# Design review: a nanobody against a Sphingomonas PqqD family protein

The starting design is a 122-residue nanobody that meets its target, a PqqD family protein from an unclassified Sphingomonas, mainly through CDR3. All structures and outcomes here are computed and remain untested by experiment.

Target sequence: MNDMTLDDGSMIARNEALVAAQVGDQAMLMDLDSGAMFQLNRTGARIWELVETPCTLADLIAALERGFPGGGDTLRDDVVAFVAQMRETGLLEISA

Starting nanobody: QVQLVESGGGLVQAGGSLRLSCAASGSISNFYEMGWYRQAPGKQRELVAVIDDGGSTKYADSVEGRSTISSDNAKNTVYLQLSSLKPEDTAVYYCNAKGYINSGFDLEYSYWGQGTQVTVSS

Predicted starting complex, target first:
């Protein structure tokens, strides 16, 4: 369900209009044109770090599985849902 | 890509009324707070009124008793009714919307509108 617009080959990239700062284990981001503000917790900030260069959804999930062992069978679904939300809020761009 | 679109500003005589509207566009619909701020020339942006997703409201002292904030959650729209307007209410009024996603990957976000001018003549 959550991956109806995403598949393993989808390319995930940062919205390059955002400026970002790491604050502790969180990320703070701003769109300089609109003034939109975003704050990610430590696990969301890890996703932001991993897409410093564009990567596929499959590669992102694999990297997160290595970083969060014991995430079990829900990690993929959670990541797919969150990446879709990051797209919808304007943090990420996703292409086939 | 969420945009906040304000309307309802304009020129009005002192003692008059205006109703401002702000609608959030895009696919995001889970804002926990929407509201209005204003900025007069040479001053800092200040709160006017906010309403949360449970209907609780908060007003700045300067407009309490002569303003009403309300929302249409089905349309992601917030309204501000201003009455008994004074020249000191002259400002650009900005809509703000705040939301967050709690799914183990917490994301807090906020958006601003471009502003709508309210000018109150004496």
């Amino acid at each position: 369900m959550n991956d109806m617009t995403l598949d393993d080959g989808s390319m995930i990239a940062r919205n390059e209009a955002l400026v970002a700062a790491q604050v502790g284990d969180q990320a703070m981001l701003m769109d300089l044109d609109s003034g939109a503000m975003f704050q990610l917790n430590r696990t969301g900030a890890r996703i932001w770090e991993l897409v410093e260069t564009p990567c596929t959804l499959a590669d992102l999930i694999a990297a997160l599985e290595r970083g969060f062992p014991g995430g079990g069978d829900t990690l993929r679904d959670d990541v797919v849902a969150f990446v879709a939300q990051m797209r919808e809020t304007g943090l990420l761009e996703i292409s086939a | 890509q969420v945009q906040l679109v304000e309307s309802g500003g304009g020129l009005v005589q002192a003692g008059g009324s205006l109703r401002l509207s702000c609608a959030a566009s895009g696919s995001i619909s889970n804002f926990y707070e929407m509201g209005w701020y204003r900025q007069a020339p040479g001053k800092q942006r200040e709160l006017v009124a906010v309403i949360d997703d449970g209907g609780s409201t908060k007003y700045a002292d300067s407009v309490e008793g002569r303003s009403t904030i309300s929302s249409d959650n089905a349309k992601n729209t917030v309204y501000l009714q201003l009455s008994s307007l004074k020249p000191e209410d002259t400002a650009v009024y900005y809509c703000n919307a705040k939301g967050y996603i709690n799914s183990g990957f917490d994301l807090e976000y906020s958006y601003w509108g471009q502003g709508t001018q309210v000018t109150v003549s004496s």

Numbering is sequential along each chain, not an antibody scheme. Binder Asp106, Glu108 and Ser110 pair backbone to backbone with target Asn41, Gln39 and Met37, following a strand. Between the helices, binder Phe105 sits among target Thr43, Ile47, Asp78, Val79 and Phe82, while binder Leu107, Tyr109 and Tyr111 gather around target Phe38 and Thr89. CDR1 touches target Glu88 and Thr89.

All substitutions are on the binder, and each mutant is compared with the baseline, the best design so far.

## 1. Positions 100 and 101

With tyrosine 100 to arginine and isoleucine 101 to glutamine, predicted binding is essentially unaffected. Neither residue at 100 steadily touches the target, and Gln101 meets target Gln85 as isoleucine does, suggesting that this polar neighbor accepts either. The baseline stays.

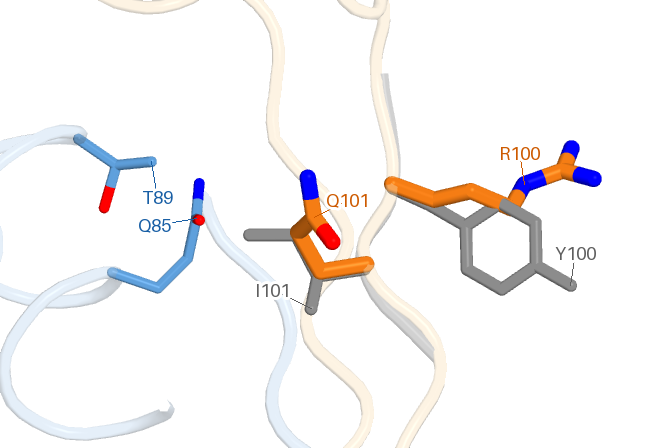
Arg100 and Gln101 near target Gln85 and Thr89, with old side chains gray, new ones orange and target residues blue. The close-ups each come from a single predicted structure, whose polar contacts are dashed; the text goes by what most predictions agree on, which may be fewer bonds.

## 2. Positions 105 and 109

When phenylalanine 105 to leucine and tyrosine 109 to glutamine are applied, binding should weaken greatly. The mutant has no reliable placement. Losing the ring between the helices, the ring against target Phe38, or both could be responsible.

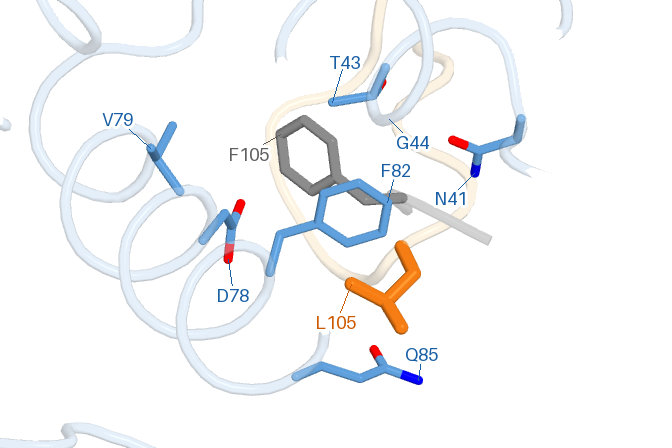
Phenylalanine 105 to leucine, with target Thr43, Val79 and Phe82.

## 3. Positions 107 and 110

Following leucine 107 to glycine and serine 110 to threonine, the binder is predicted to bind far more weakly. Its position becomes uncertain. Glycine removes a side chain nestled among target Phe38, Leu40, Phe82, Thr89 and Leu91, a plausible cause, though threonine may contribute.

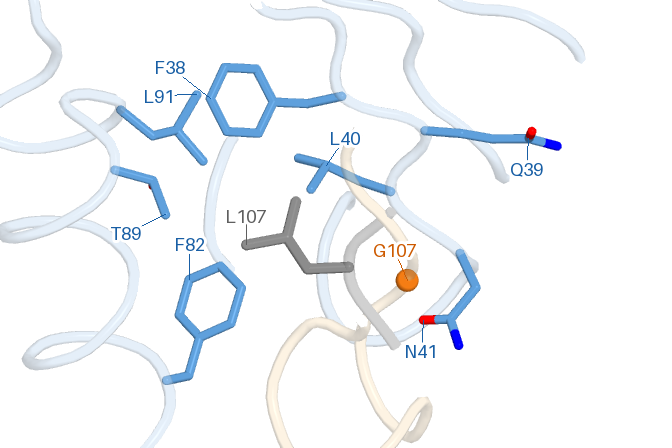
Leucine 107 to glycine, with target Phe38, Leu40, Phe82 and Leu91.

## 4. Positions 27 and 106

Predicted consequence of serine 27 to alanine and aspartate 106 to glutamate: strengthened binding. Ala27 trades a hydrogen bond to target Glu88 for simple contact, Glu106 keeps the bonds to target Asn41, and framework Trp112 now reaches target Gly35. These changes do not clearly explain the gain. Both substitutions enter the baseline.

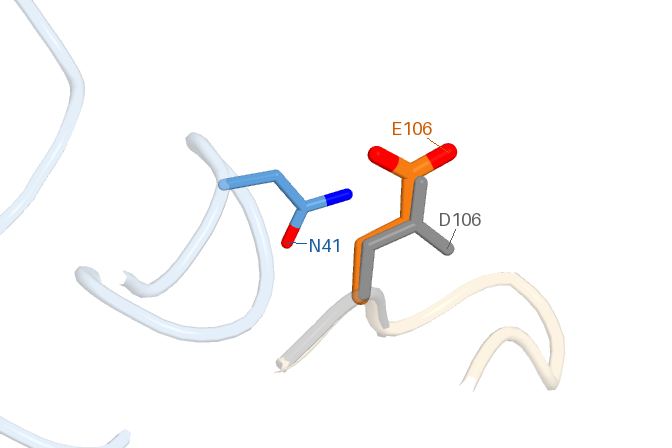
Aspartate 106 to glutamate, beside target Asn41.

## 5. Positions 104 and 108

With glycine 104 to phenylalanine and glutamate 108 to isoleucine, computed affinity increases over the baseline. Both positions keep their backbone bonds. Phe104 adds contact with target Thr43, Phe68 and Leu75, and Ile108 rests against target Gln39, though binder Leu107 loses touch with target Leu91. Burying more nonpolar surface may help, but neither substitution can take sole credit. Both carry forward.

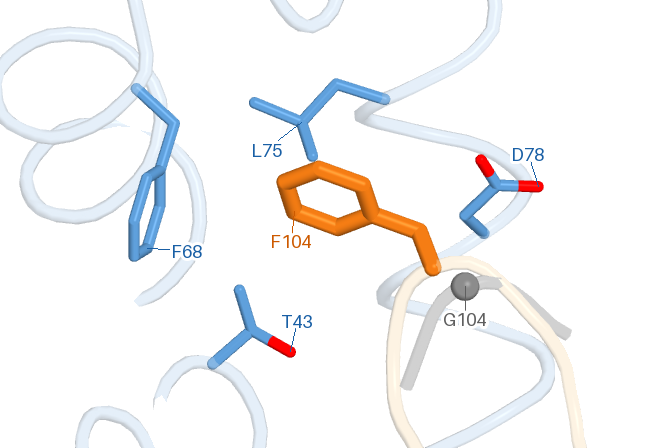
Glycine 104 to phenylalanine, with target Thr43, Phe68 and Leu75.

## 6. Positions 109 and 110

The mutant with tyrosine 109 to glutamine and serine 110 to asparagine should bind far less tightly than the baseline. No dependable arrangement emerges. Gln109 recurs from mutant 2, raising the suspicion that target Phe38 and Thr89 need a ring against them.

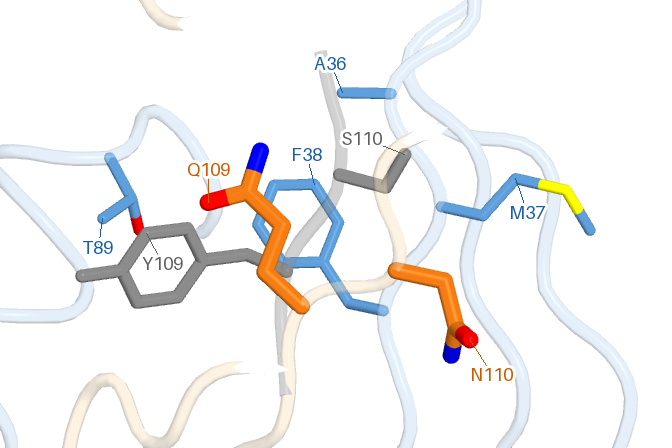
Gln109 and Asn110, with target Met37, Phe38 and Thr89.

## 7. Positions 102 and 103

For asparagine 102 to arginine and serine 103 to glycine, predicted binding improves. Arg102 has no steady target contact, Gly103 only grazes target Asn41, and framework Gln1 gains contact with target Gly90. The contacts explain little; glycine might ease the loop's turn. This mutant becomes the baseline.

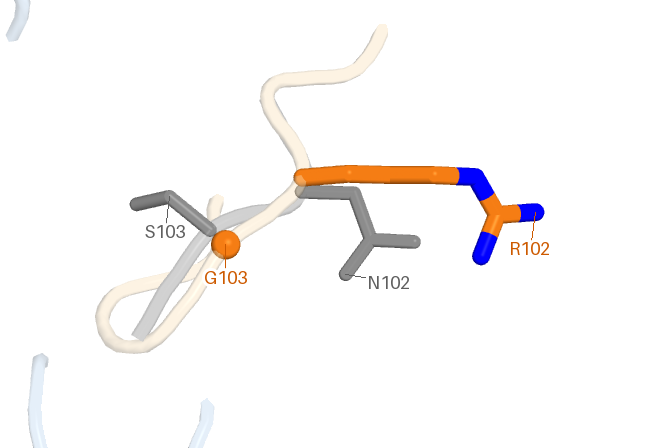
Arg102 and Gly103, with no target residue close enough to draw.

## 8. Positions 105 and 107

When phenylalanine 105 to isoleucine and leucine 107 to phenylalanine are applied, binding should weaken sharply. Ile105 misses target Leu75 and Asp78, although binder Phe104 picks up the latter. Phe107 exchanges target Thr89 and Leu91 for Gln85 and Met86. Binder Tyr109 loses target Thr89, binder Tyr111 loses its hydrogen bond there, and binder Ile101 leaves target Phe82. Both replacements are hydrophobic, so shape seems to matter.

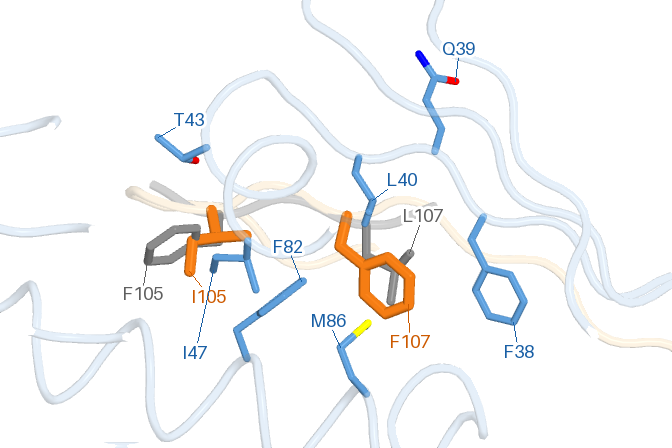
Ile105 and Phe107, with target Phe38, Ile47, Phe82 and Met86.

## 9. Positions 107 and 111

Following leucine 107 to lysine and tyrosine 111 to asparagine, modelled binding is much weaker. The complex cannot be placed with confidence. Lysine would bring charge into a greasy pocket, while asparagine removes the ring lying against target Ala36, Phe38 and Thr89. Either could be costly.

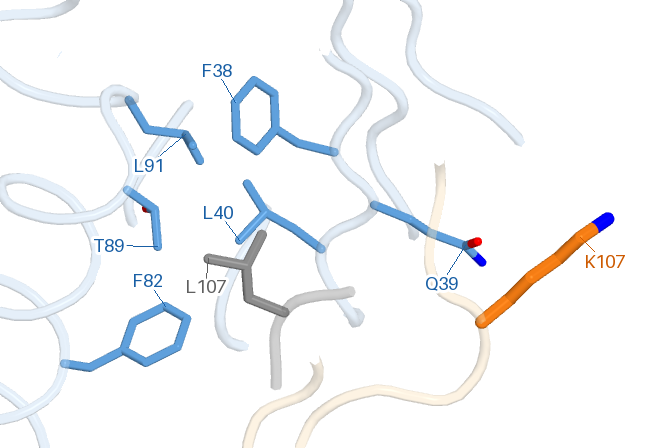
Leucine 107 to lysine, laid onto the earlier design's pose among target Phe38, Leu40 and Phe82.

## 10. Positions 104 and 105

Expected consequence of phenylalanine 104 to histidine and phenylalanine 105 to tyrosine: roughly preserved binding. His104 keeps the backbone bonds to target Asn41 and Thr43 but loses Phe68 and Leu75, so those contacts appear dispensable. Tyr105 retains phenylalanine's neighbors except target Leu75, consistent with a site suited to a six-membered ring. The baseline stands.

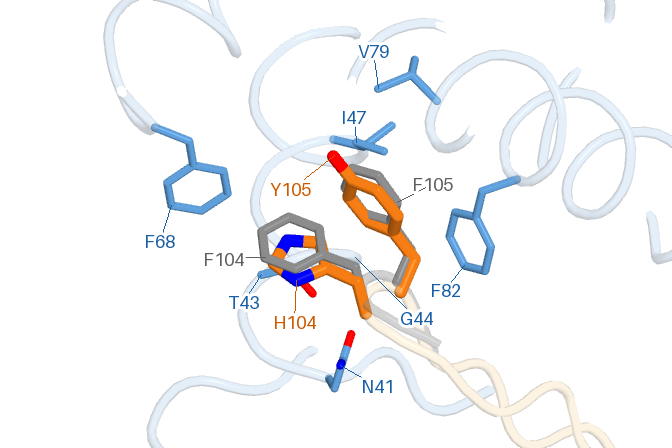
His104 and Tyr105, with target Thr43, Ile47, Phe68 and Phe82.

## 11. Positions 28 and 107

With isoleucine 28 to leucine and leucine 107 to proline, predicted affinity falls far below the baseline. The binding geometry is unresolved. The change beside target Glu88 and Thr89 is conservative, whereas proline would underfill the pocket at 107 and constrain the backbone, making it the likelier cause.

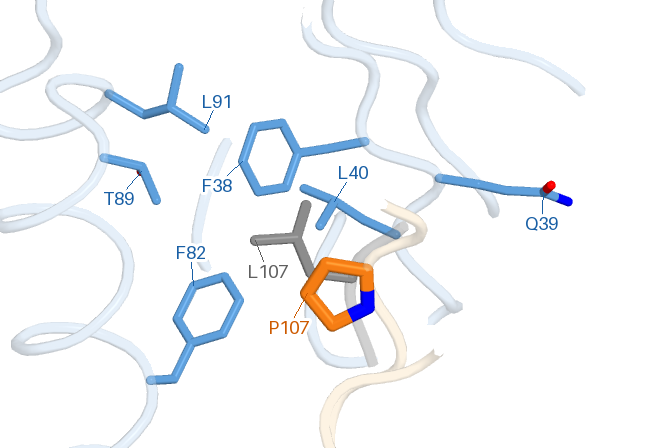
Leucine 107 to proline, with target Phe38, Leu40 and Phe82.

## 12. Positions 106 and 111

The mutant with glutamate 106 to lysine and tyrosine 111 to asparagine should bind much less tightly. Lys106 keeps every contact with target Asn41. Asn111 merely brushes target Ala36, losing Phe38 and Thr89, including the hydrogen bond to the latter's backbone. This points toward the missing tyrosine, without clearing the charge reversal.

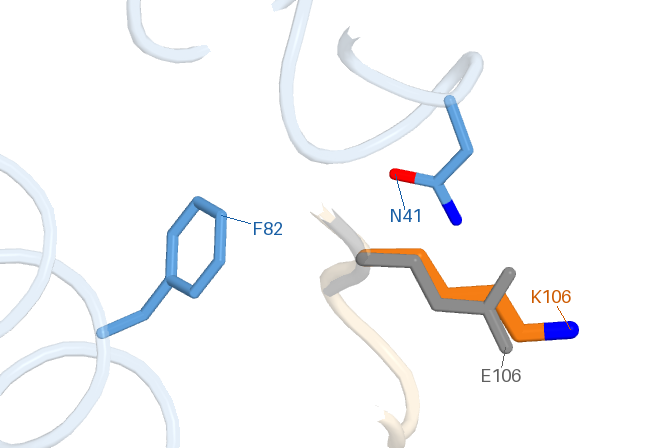
Glutamate 106 to lysine, with target Asn41 and Phe82.

## 13. Positions 101 and 106

For isoleucine 101 to proline and glutamate 106 to valine, predicted binding suffers badly. No trustworthy pose results. Proline replaces a residue touching target Phe82 and Gln85 and may distort the loop, while branched valine could disturb the pairing with target Asn41. Their effects cannot be separated.

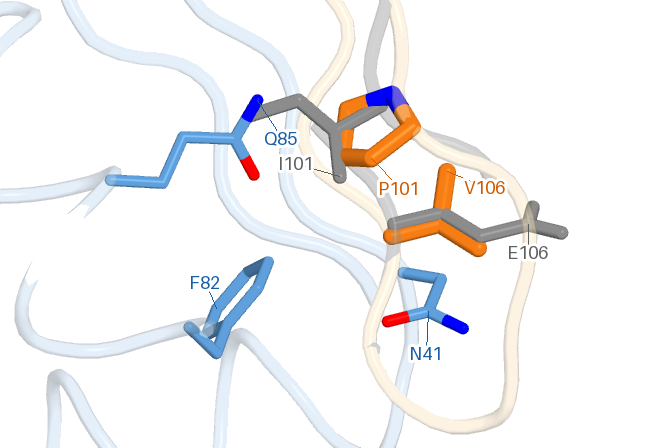
Pro101 and Val106, with target Asn41, Phe82 and Gln85.

## 14. Positions 105 and 107

When phenylalanine 105 to histidine and leucine 107 to tyrosine are applied, binding should weaken severely. The nanobody finds no well-defined seat. Histidine is smaller and more polar than phenylalanine, and tyrosine bulkier than leucine, so both may fit their largely nonpolar sites poorly.

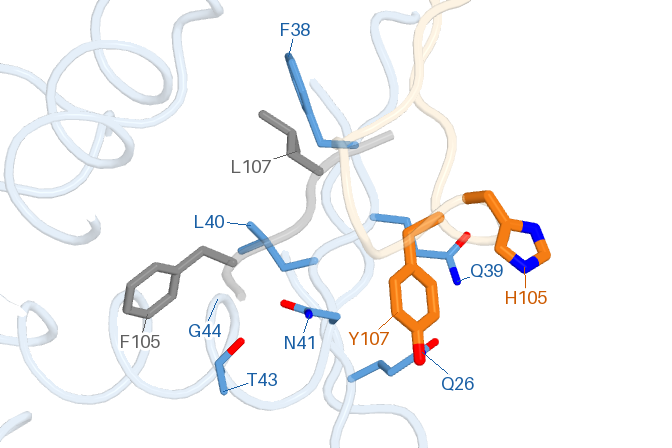
His105 and Tyr107, laid onto the earlier design's pose near target Phe38, Leu40 and Thr43.

## 15. Positions 28 and 109

Following isoleucine 28 to leucine and tyrosine 109 to phenylalanine, the binder should bind about as strongly as before. Leu28 still meets target Glu88 and Thr89, further implicating proline in mutant 11. Phe109 retains target Phe38 and Thr89, suggesting that the ring matters more than the hydroxyl. Neither substitution is kept.

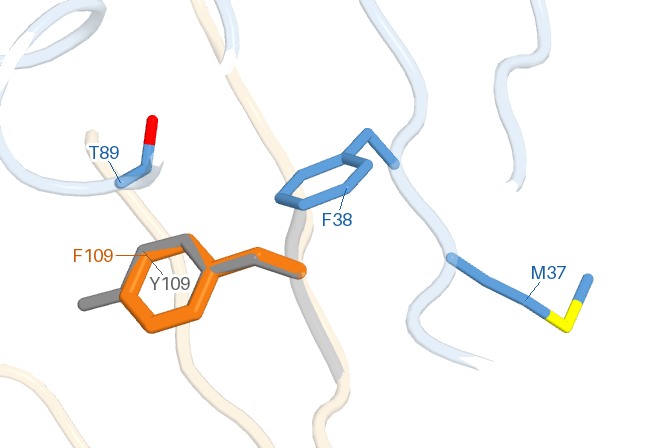
Tyrosine 109 to phenylalanine, with target Phe38 and Thr89.

## 16. Positions 108 and 110

Predicted consequence of isoleucine 108 to asparagine and serine 110 to aspartate: largely preserved binding. Backbone pairing with target Gln39 and Met37 persists, and Asn108 swaps packing against Gln39 for another hydrogen bond. These positions seem to work chiefly through their backbones. The baseline is unchanged.

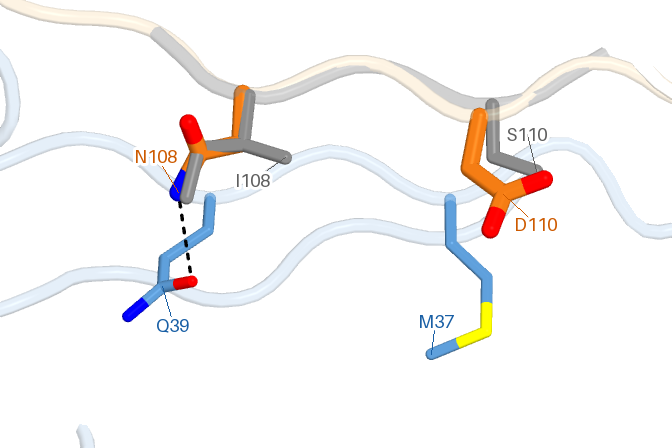
Asn108 and Asp110, with target Gln39 and Met37.

## What this target wants

The best design is mutant 7, carrying Ala27, Arg102, Gly103, Phe104, Glu106 and Ile108. It is predicted to bind far better than the start, with a confidently modelled interface.

Final nanobody: QVQLVESGGGLVQAGGSLRLSCAASGAISNFYEMGWYRQAPGKQRELVAVIDDGGSTKYADSVEGRSTISSDNAKNTVYLQLSSLKPEDTAVYYCNAKGYIRGFFELIYSYWGQGTQVTVSS

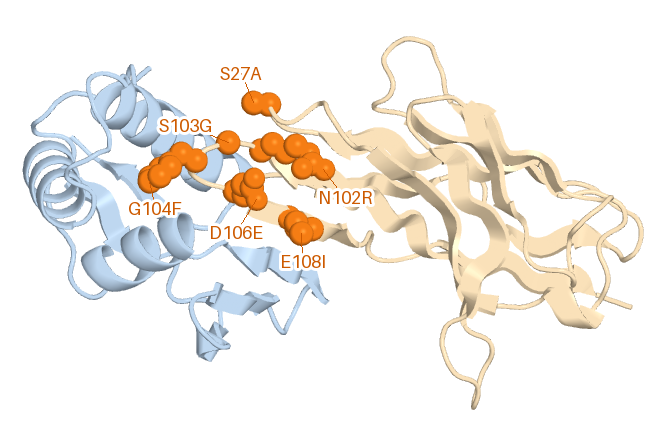
The final complex, with the target pale blue, the binder pale orange and side chains that differ from the start as orange spheres.

The predictions favor a CDR3 whose backbone at 106, 108 and 110 pairs with target Asn41, Gln39 and Met37, supported by closely fitting side chains. On the binder, that means phenylalanine or tyrosine at 105 between the helices, leucine at 107 in the hydrophobic pocket, an aromatic ring at 109 against target Phe38, and tyrosine at 111 bonding to target Thr89. There is more latitude at 28, 100, 104, 108 and 110, and glutamate is a sound choice at 106.

The predictions argue against smaller side chains at 105, replacing Leu107, exchanging the rings at 109 or 111 for amides, and proline at 101 or 107. Lysine or valine at 106 also warrants caution. Because every substitution comes paired with another, these preferences remain inferences.